The binder covered a mixed surface on the probable UbiX-like flavin prenyltransferase of Bacillus subtilis, where helices and loops present tryptophan, proline and methionine side chains among charged and polar groups.

Target sequence: MKAEFKRKGGGKVKLVVGMTGATGAIFGVRLLQWLKAAGVETHLVVSPWANVTIKHETGYTLQEVEQLATYTYSHKDQAAAISSGSFDTDGMIVAPCSMKSLASIRTGMADNLLTRAADVMLKERKKLVLLTRETPLNQIHLENMLALTKMGTIILPPMPAFYNRPRSLEEMVDHIVFRTLDQFGIRLPEAKRWNGIEKQKGGA

Starting minibinder, 89 residues: SDARERGFRKLLRIVLRDLKLGIISIEGLDEYLASFKRDVDEEGEEIKRIRKEEGLSEREKKWIEEALEDNEFWSKFLDRLKKEVHRKA

Modelled complex:
Amino acid sequence: MKAEFKRKGGGKVKLVVGMTGATGAIFGVRLLQWLKAAGVETHLVVSPWANVTIKHETGYTLQEVEQLATYTYSHKDQAAAISSGSFDTDGMIVAPCSMKSLASIRTGMADNLLTRAADVMLKERKKLVLLTRETPLNQIHLENMLALTKMGTIILPPMPAFYNRPRSLEEMVDHIVFRTLDQFGIRLPEAKRWNGIEKQKGGA
Amino acid sequence: SDARERGFRKLLRIVLRDLKLGIISIEGLDEYLASFKRDVDEEGEEIKRIRKEEGLSEREKKWIEEALEDNEFWSKFLDRLKKEVHRKA
């Protein structure tokens, strides 16, 4: 199951994972499950509202979600390792990313550990991927996304794909997770890639 | 806290700059703030409802209180931002 993702020098991949309170807690849970299967060291921060959406939308307990991560941190723990630019990571994923968190990151508010860790990624020029979820989007949502894009952030709204002919909601979610992992060069053998129409005829 | 006040001042500065440059309109900003406030207030009502549920662990009670505190901060933050933008715009 191990992905082909070894870093130059052979070090273990380290990612910060944030989960915020937008709908789509399942994206964060499935992301953590695939990262665990890939052997990635994960540093998880869950916002207070995300604790609620996890239980409501997925039926997982916070404890079960935390068991998927290598390390977990309190949202208020501003002394945590991930709050420091000197802590070596390969980047950060926020899945899902609420419009509240988007605004906080855009402005550098950094008033909690999740948004502080994201702010550290920006200042250290490390990869930051935001699975921004809101619909419809208004002008200010789009301006915030554009501002972060100009700073190198990857805005990856969790939009479903149909070209891979998903047969379940789980497959649709996993495709989005795999596209997210692609941003870090993490390739999983379970991920189906578009190979042209002929190759799609026999598959799920 | 100091981080929250610095964040407020920075967001206010960005919004006022964007208004002056015509990047956003005052009407578009008001719509954004109203939508944001509505989401925050609805979230707050749901958190209060969940707080009344039976069988909450002590850990869950702690998260709920943290969520309420954060929610109240954002509700007031947005009210303040709207007032300051309209006063200075």

All structures and binding outcomes described here came from computational prediction, and none was measured.

In the starting design, binder helix 1 lay along the target's Arg106, Thr107 and Asp111. Helix 2 ran from target Ile140 past Lys100 to Trp49, and helix 3 covered target Pro48, Asn51, Lys76 and Met109.

## Design 1: R6K+I24V+E54D

The R6K+I24V+E54D variant was built from the starting design and was predicted to be the stronger binder. Binder positions 6 and 54 had no lasting target contact before or after. Loop residue 24 lay against target Gln139 as either isoleucine or the smaller valine. These contacts did not explain the gain, and all three edits were carried forward as the current lead.

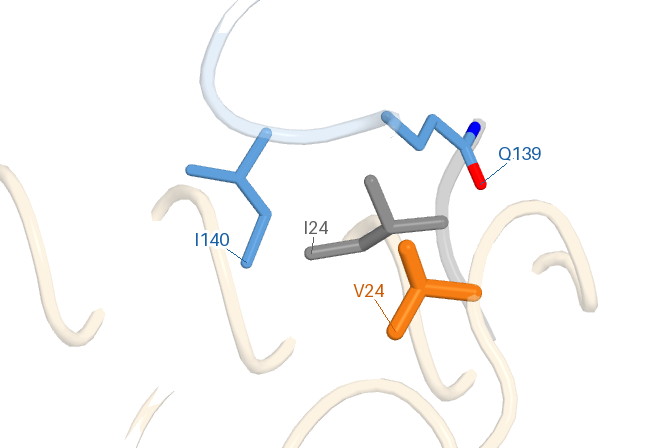
I24V beside target Gln139 and Ile140, with the old side chain gray, the new one orange and target residues blue. In every panel, a dashed line is a polar contact in that particular model; the text follows the consensus of the predictions, so the two can differ.

## Design 2: S1Y+G7E+E43L+W63L

On a quick pass, S1Y+G7E+E43L+W63L seemed to hurt predicted binding badly. In helix 1, Glu7 hydrogen-bonded to target Ser104 and Thr107 but brought a negative charge near Asp111. Binder Leu43 lost the salt bridge to target Lys100, Leu63 kept target Asn51 but lost Leu62, and Tyr1 made no stable contact. The binder also shifted on the surface. Either charge change could have contributed, but neither was isolated, and the design was dropped.

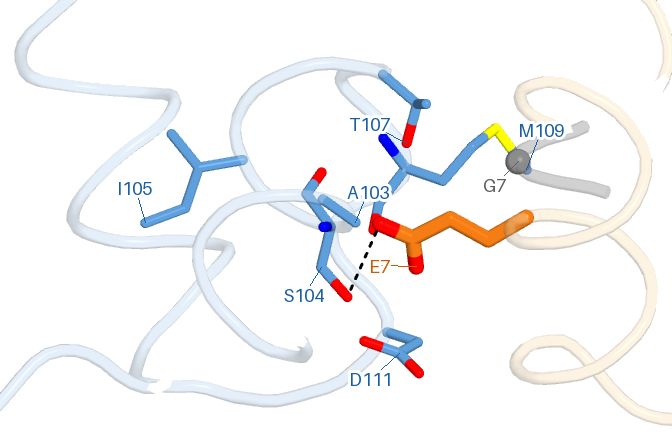
G7E with target Ser104, Thr107, Met109 and Asp111.

## Design 3: E66D

With E66D, modelled binding came out slightly stronger than for the current lead. This helix 3 residue rested against target Pro48 and Lys76 both before and after. Aspartate keeps the charge on a shorter, less flexible side chain, which may have suited the nearby lysine a little better. The edit was kept.

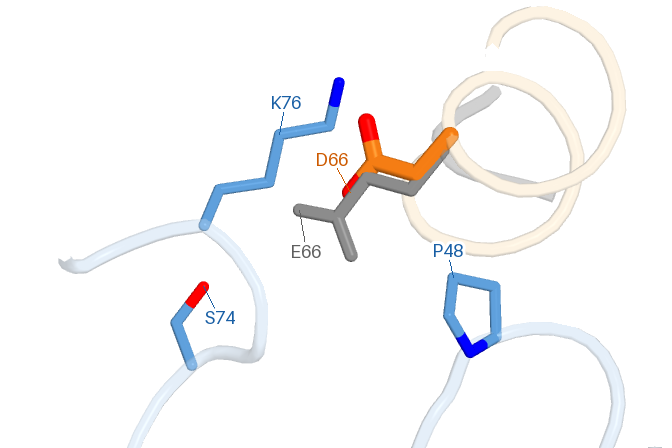
E66D with target Pro48, Ser74 and Lys76.

## Design 4: W63D

The read on W63D was a probable large loss in predicted affinity. Trp63 in helix 3 had covered target Asn51 and Val52. Aspartate hydrogen-bonded to Asn51 but left Val52, and distant contacts with target Arg106 and Gln139 disappeared. One hydrogen bond may have been poor compensation for replacing a broad ring with a charge beside a nonpolar side chain. The lead kept Trp63.

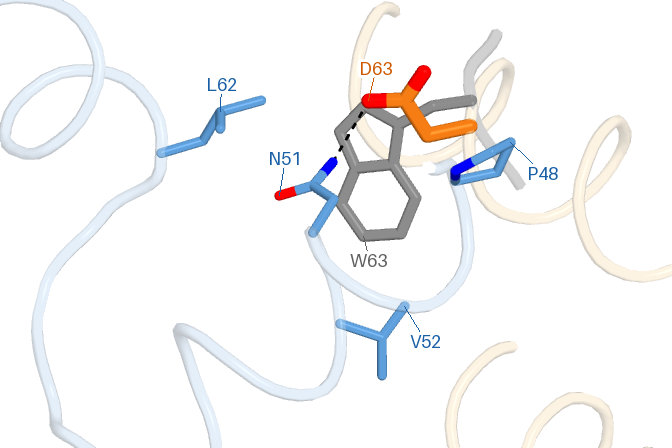
W63D with target Pro48, Asn51, Val52 and Leu62.

## Design 5: R59F

Built from the current lead, R59F was predicted to bind neither more nor less strongly. Arg59 in helix 3 had formed a salt bridge with the target's Glu66, whereas phenylalanine leaned on target Leu62 and Gln63. The bridge from binder Glu69 to target Lys76 also lapsed. New packing may have roughly offset the lost charge pairs, and the edit was not adopted.

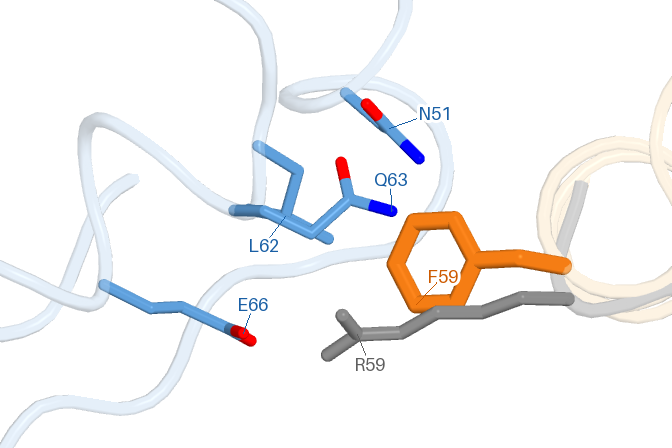
R59F with target Leu62, Gln63 and Glu66.

## Design 6: R4Q

R4Q seemed to hurt computed binding. Arg4, near the start of helix 1, had made a salt bridge with target Asp111. Glutamine hydrogen-bonded to that aspartate and touched target Met109, while binder Ala3 and Ile14 lost their respective contacts with target Asp111 and Arg106. A neutral amide was apparently a poorer partner for the acid than a positive charge, so Arg4 stayed.

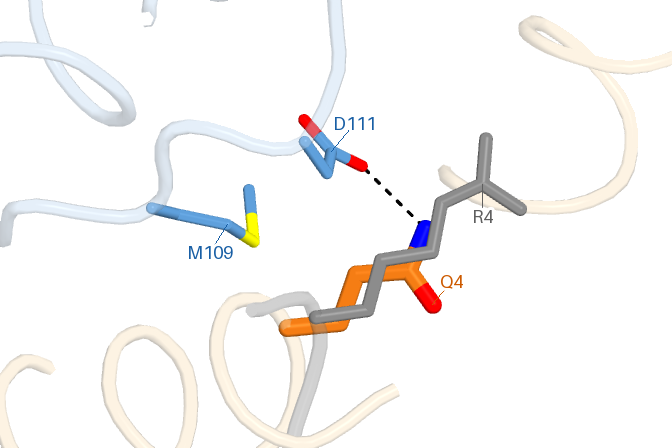
R4Q with target Met109 and Asp111.

## Design 7: I47K

With I47K, predicted binding came out far weaker than for the current lead. Ile47 in helix 2 had sat against target Trp49. Lysine still reached the ring but placed its charge near target Lys100, and binder Glu43 lost its packing against Trp49. Repulsion, together with the loss of a branched hydrophobic side chain, was the likely cause. The edit was discarded.

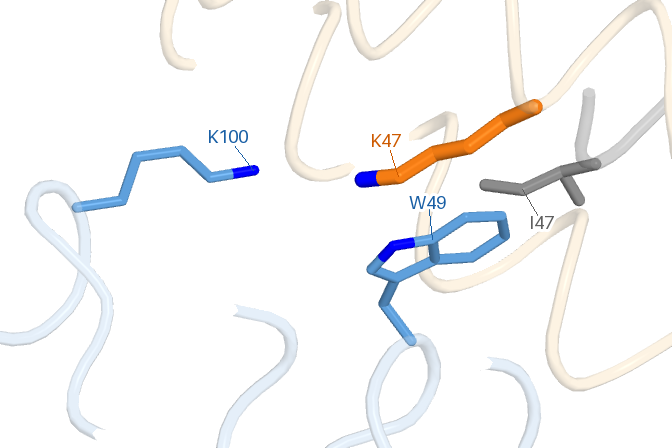
I47K with target Trp49 and Lys100.

## Design 8: L11M

L11M read as a probable slight gain in computed affinity. Leu11 in helix 1 had touched target Thr107, and methionine held that contact while also reaching Ala103. Its longer, unbranched chain may have fitted more easily against this target helix. Met11 joined the lead.

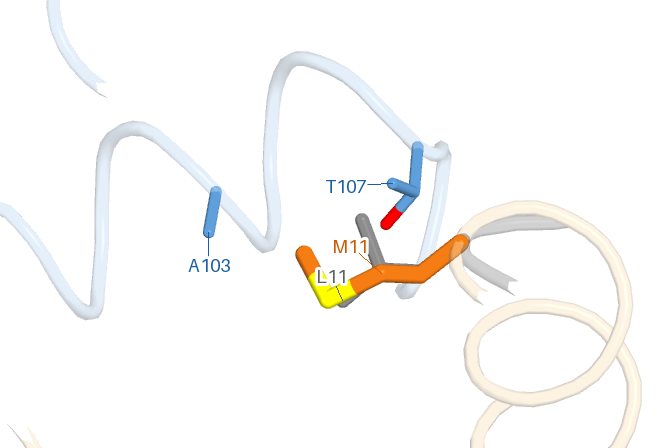
L11M with target Ala103 and Thr107.

## Design 9: D18N+S25T+W63D

The D18N+S25T+W63D variant, made from the current lead, was modelled as a slightly weaker binder. Binder Asn18 gained a hydrogen bond to target Glu143, while position 25 still had no persistent contact. Binder Asp63 again hydrogen-bonded to target Asn51 and gave up Val52. The loss was much smaller than with W63D alone, suggesting some compensation by the other edits, although the lead had also changed in between. The set was not kept.

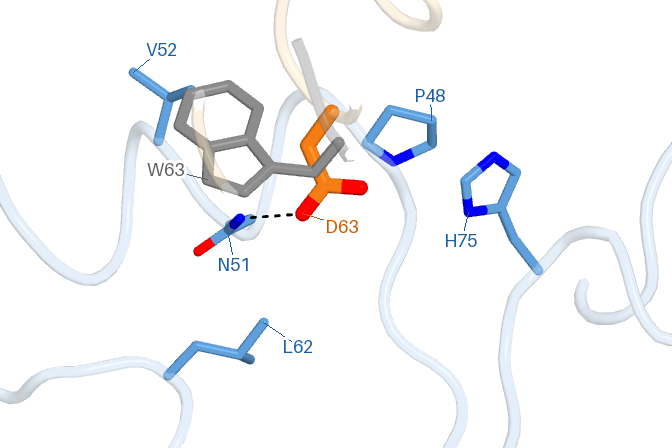
W63D with target Asn51, Val52, Leu62 and His75.

## Design 10: W63M+A67Y+E69D

At a glance, W63M+A67Y+E69D seemed to hurt modelled binding. All three edits lay in helix 3. Met63 touched target Leu62 in place of Asn51 and Val52, Tyr67 put a much larger group against target Pro48, and the shorter Asp69 only grazed target Lys76, losing a salt bridge. Crowding and lost reach were both plausible, but could not be separated. The lead was unchanged.

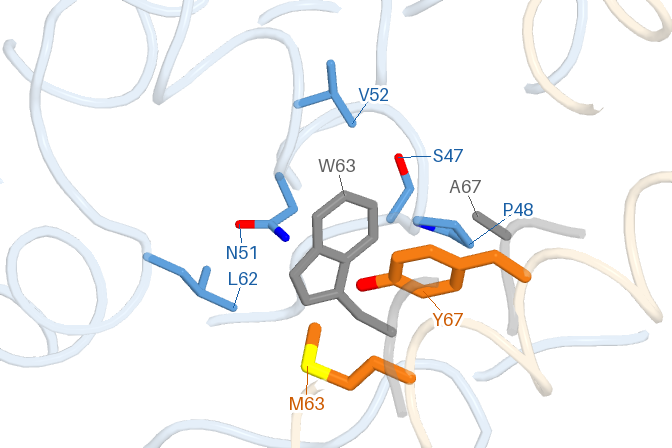
W63M+A67Y with target Pro48, Asn51, Val52 and Leu62.

## Design 11: E43F

With E43F, computed binding came out weaker than for the current lead. Glu43 in helix 2 had packed against target Trp49, hydrogen-bonded to it and paired with target Lys100. Phenylalanine spread across target Gly21, Trp49, Val52 and Thr53 but could make neither polar interaction. The wider packing apparently did not repay that loss, and Glu43 was retained.

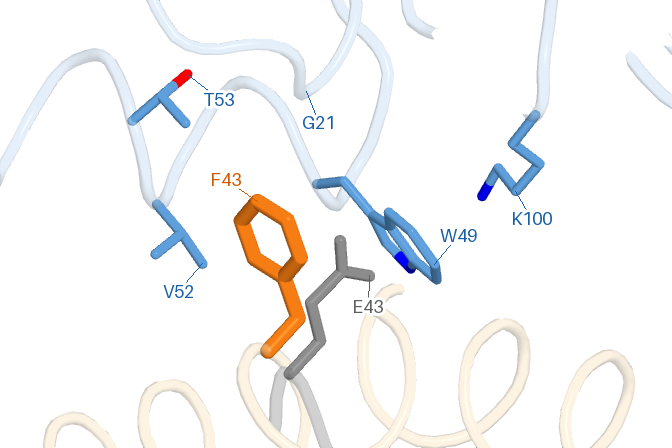
E43F with target Gly21, Trp49, Val52, Thr53 and Lys100.

## Design 12: I23G+F36G+E46V+D66Q

The read on I23G+F36G+E46V+D66Q was a likely loss in predicted affinity. Binder Gly23 kept the backbone hydrogen bond to target Gln139 but lost contact with Glu143, and Gly36 no longer reached target Lys100. Binder Val46 still met target Trp49, while neutral Gln66 touched target Lys76 without the salt bridge that Asp66 made in the lead. Lost packing, lost charge or a glycine-loosened helix 2 could each have mattered. None of the edits was kept.

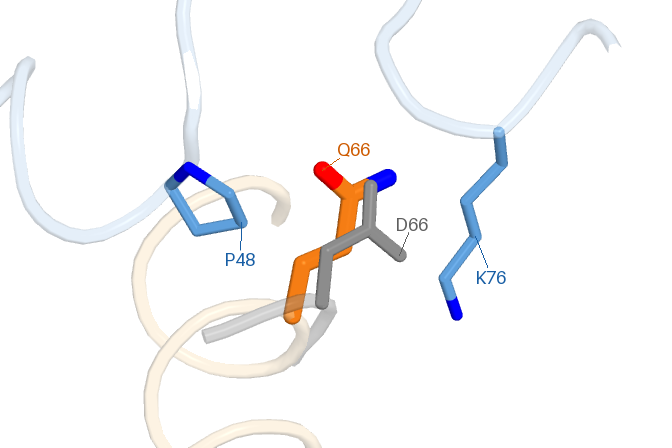
D66Q with target Pro48 and Lys76.

## Design 13: D18N+S25T+L29V+E60D

The D18N+S25T+L29V+E60D variant was built from the current lead and was predicted to be the stronger binder. Two previously unengaged binder positions found partners: Asn18 hydrogen-bonded to target Glu143, and loop residue Thr25 made backbone and side-chain hydrogen bonds with target Gln139. Binder Val29 only brushed target Ile140, as leucine had, and Asp60 lost a marginal contact with target Lys55. The new hydrogen bonds offered a plausible explanation, though no edit was isolated. All four were carried forward.

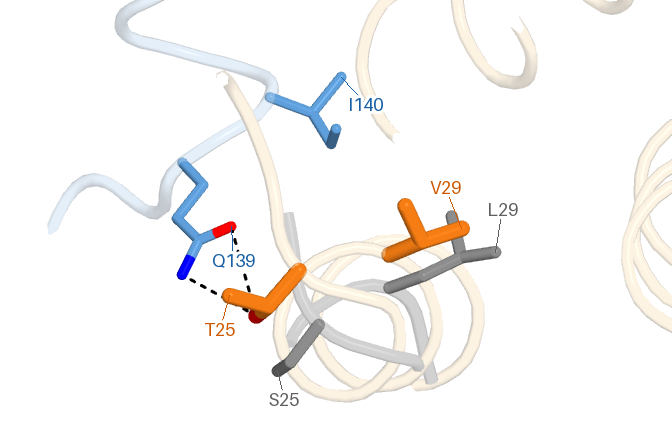
S25T+L29V with target Gln139 and Ile140.

## Design 14: W63L

W63L seemed binding-neutral in the prediction. Leucine stayed against target Asn51 and lost Val52, while binder Ile50 and Glu53 picked up target His56. Aspartate had also lost Val52 but fared far worse on its own, so its penalty probably owed more to charge than to the missing ring. The lead kept Trp63.

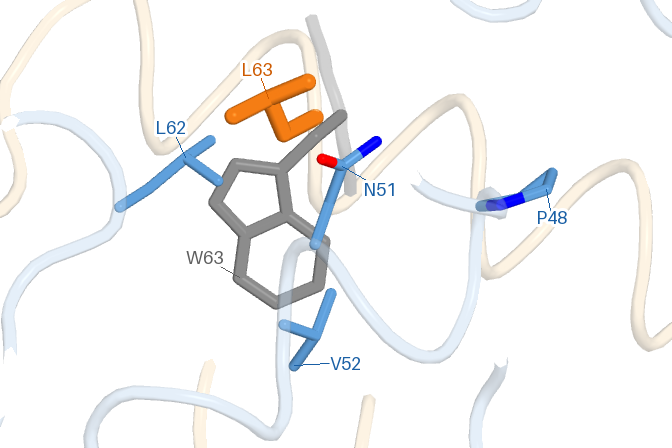
W63L with target Pro48, Asn51, Val52 and Leu62.

## Design 15: K10M+N18D+S35N

With K10M+N18D+S35N, expected binding came out about equal to that of the current lead. Binder Met10 lay against target Thr107 as lysine had, and position 35 remained unengaged. Binder Asp18 exchanged the hydrogen bond to target Glu143 for a close approach of two negative charges. Either that bond mattered little, or new packing by binder Met11, Ile23 and Val24 made up for it. The edits were not adopted.

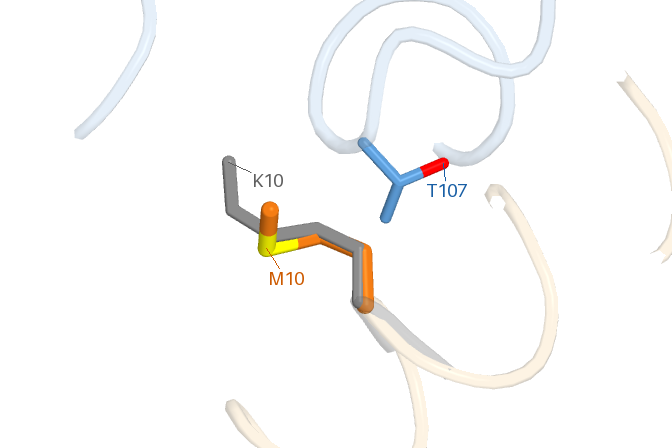
K10M with target Thr107.

## Design 16: A3F+T25S+D66E

A3F+T25S+D66E read as a probable loss in modelled affinity. Binder Phe3 added target Ala110 to its contact with Asp111, and Ser25 preserved the hydrogen bonding with target Gln139. Binder Glu66 still touched target Pro48 and Lys76 but lost the salt bridge. That agreed with the earlier slight preference for aspartate, although the other edits may have contributed. The design was set aside.

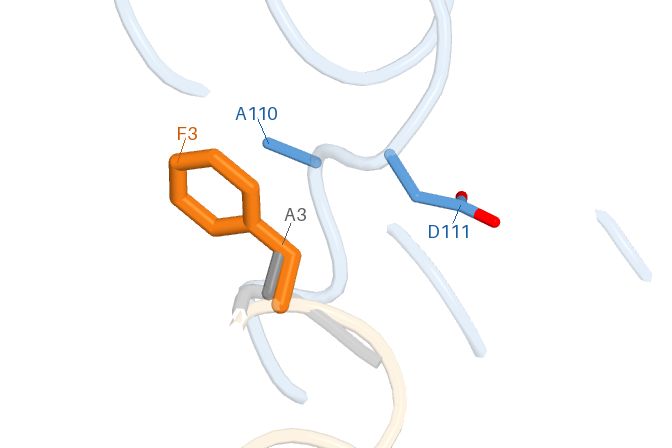
A3F with target Ala110 and Asp111.

## The best design and what the target favored

Design 13 was the best overall, with a confidently modelled interface and far better predicted binding than the start. It carried R6K+L11M+D18N+I24V+S25T+L29V+E54D+E60D+E66D.

Final sequence: SDAREKGFRKMLRIVLRNLKLGIVTIEGVDEYLASFKRDVDEEGEEIKRIRKEDGLSERDKKWIEDALEDNEFWSKFLDRLKKEVHRKA

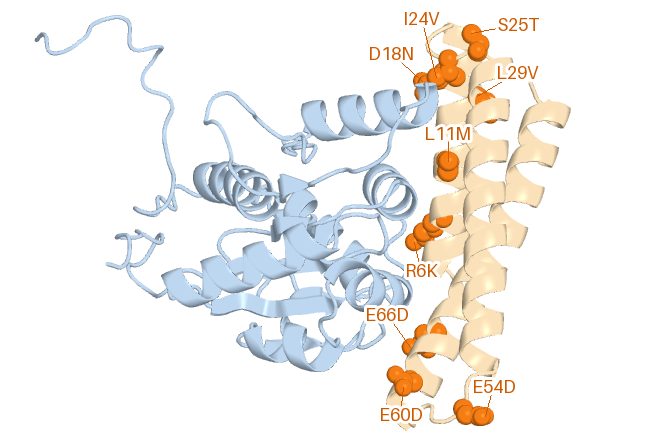
The final complex, with the target pale blue, the binder pale orange and side chains that differ from the start as orange spheres.

The predictions favored matched charges around hydrophobic packing. Single edits supported binder Arg4 against target Asp111, Glu43 against target Trp49 and Lys100, and nonpolar Ile47 on that same tryptophan. They slightly preferred Met11 and Asp66 in the binder, and accepted either tryptophan or leucine at position 63. Hydrogen-bonding residues at binder positions 18 and 25, facing target Glu143 and Gln139, were favored only as part of a group. The binder's aromatic Tyr32, Phe36, Phe73, Trp74 and Phe77 covered target Ile140, Lys100 and Met109, but none was tested alone.

The predictions most clearly disfavored a positive charge at binder position 47 and an acid at 63. They also went against giving up the salt bridges at binder positions 4 and 43, even when the replacement touched more of the target.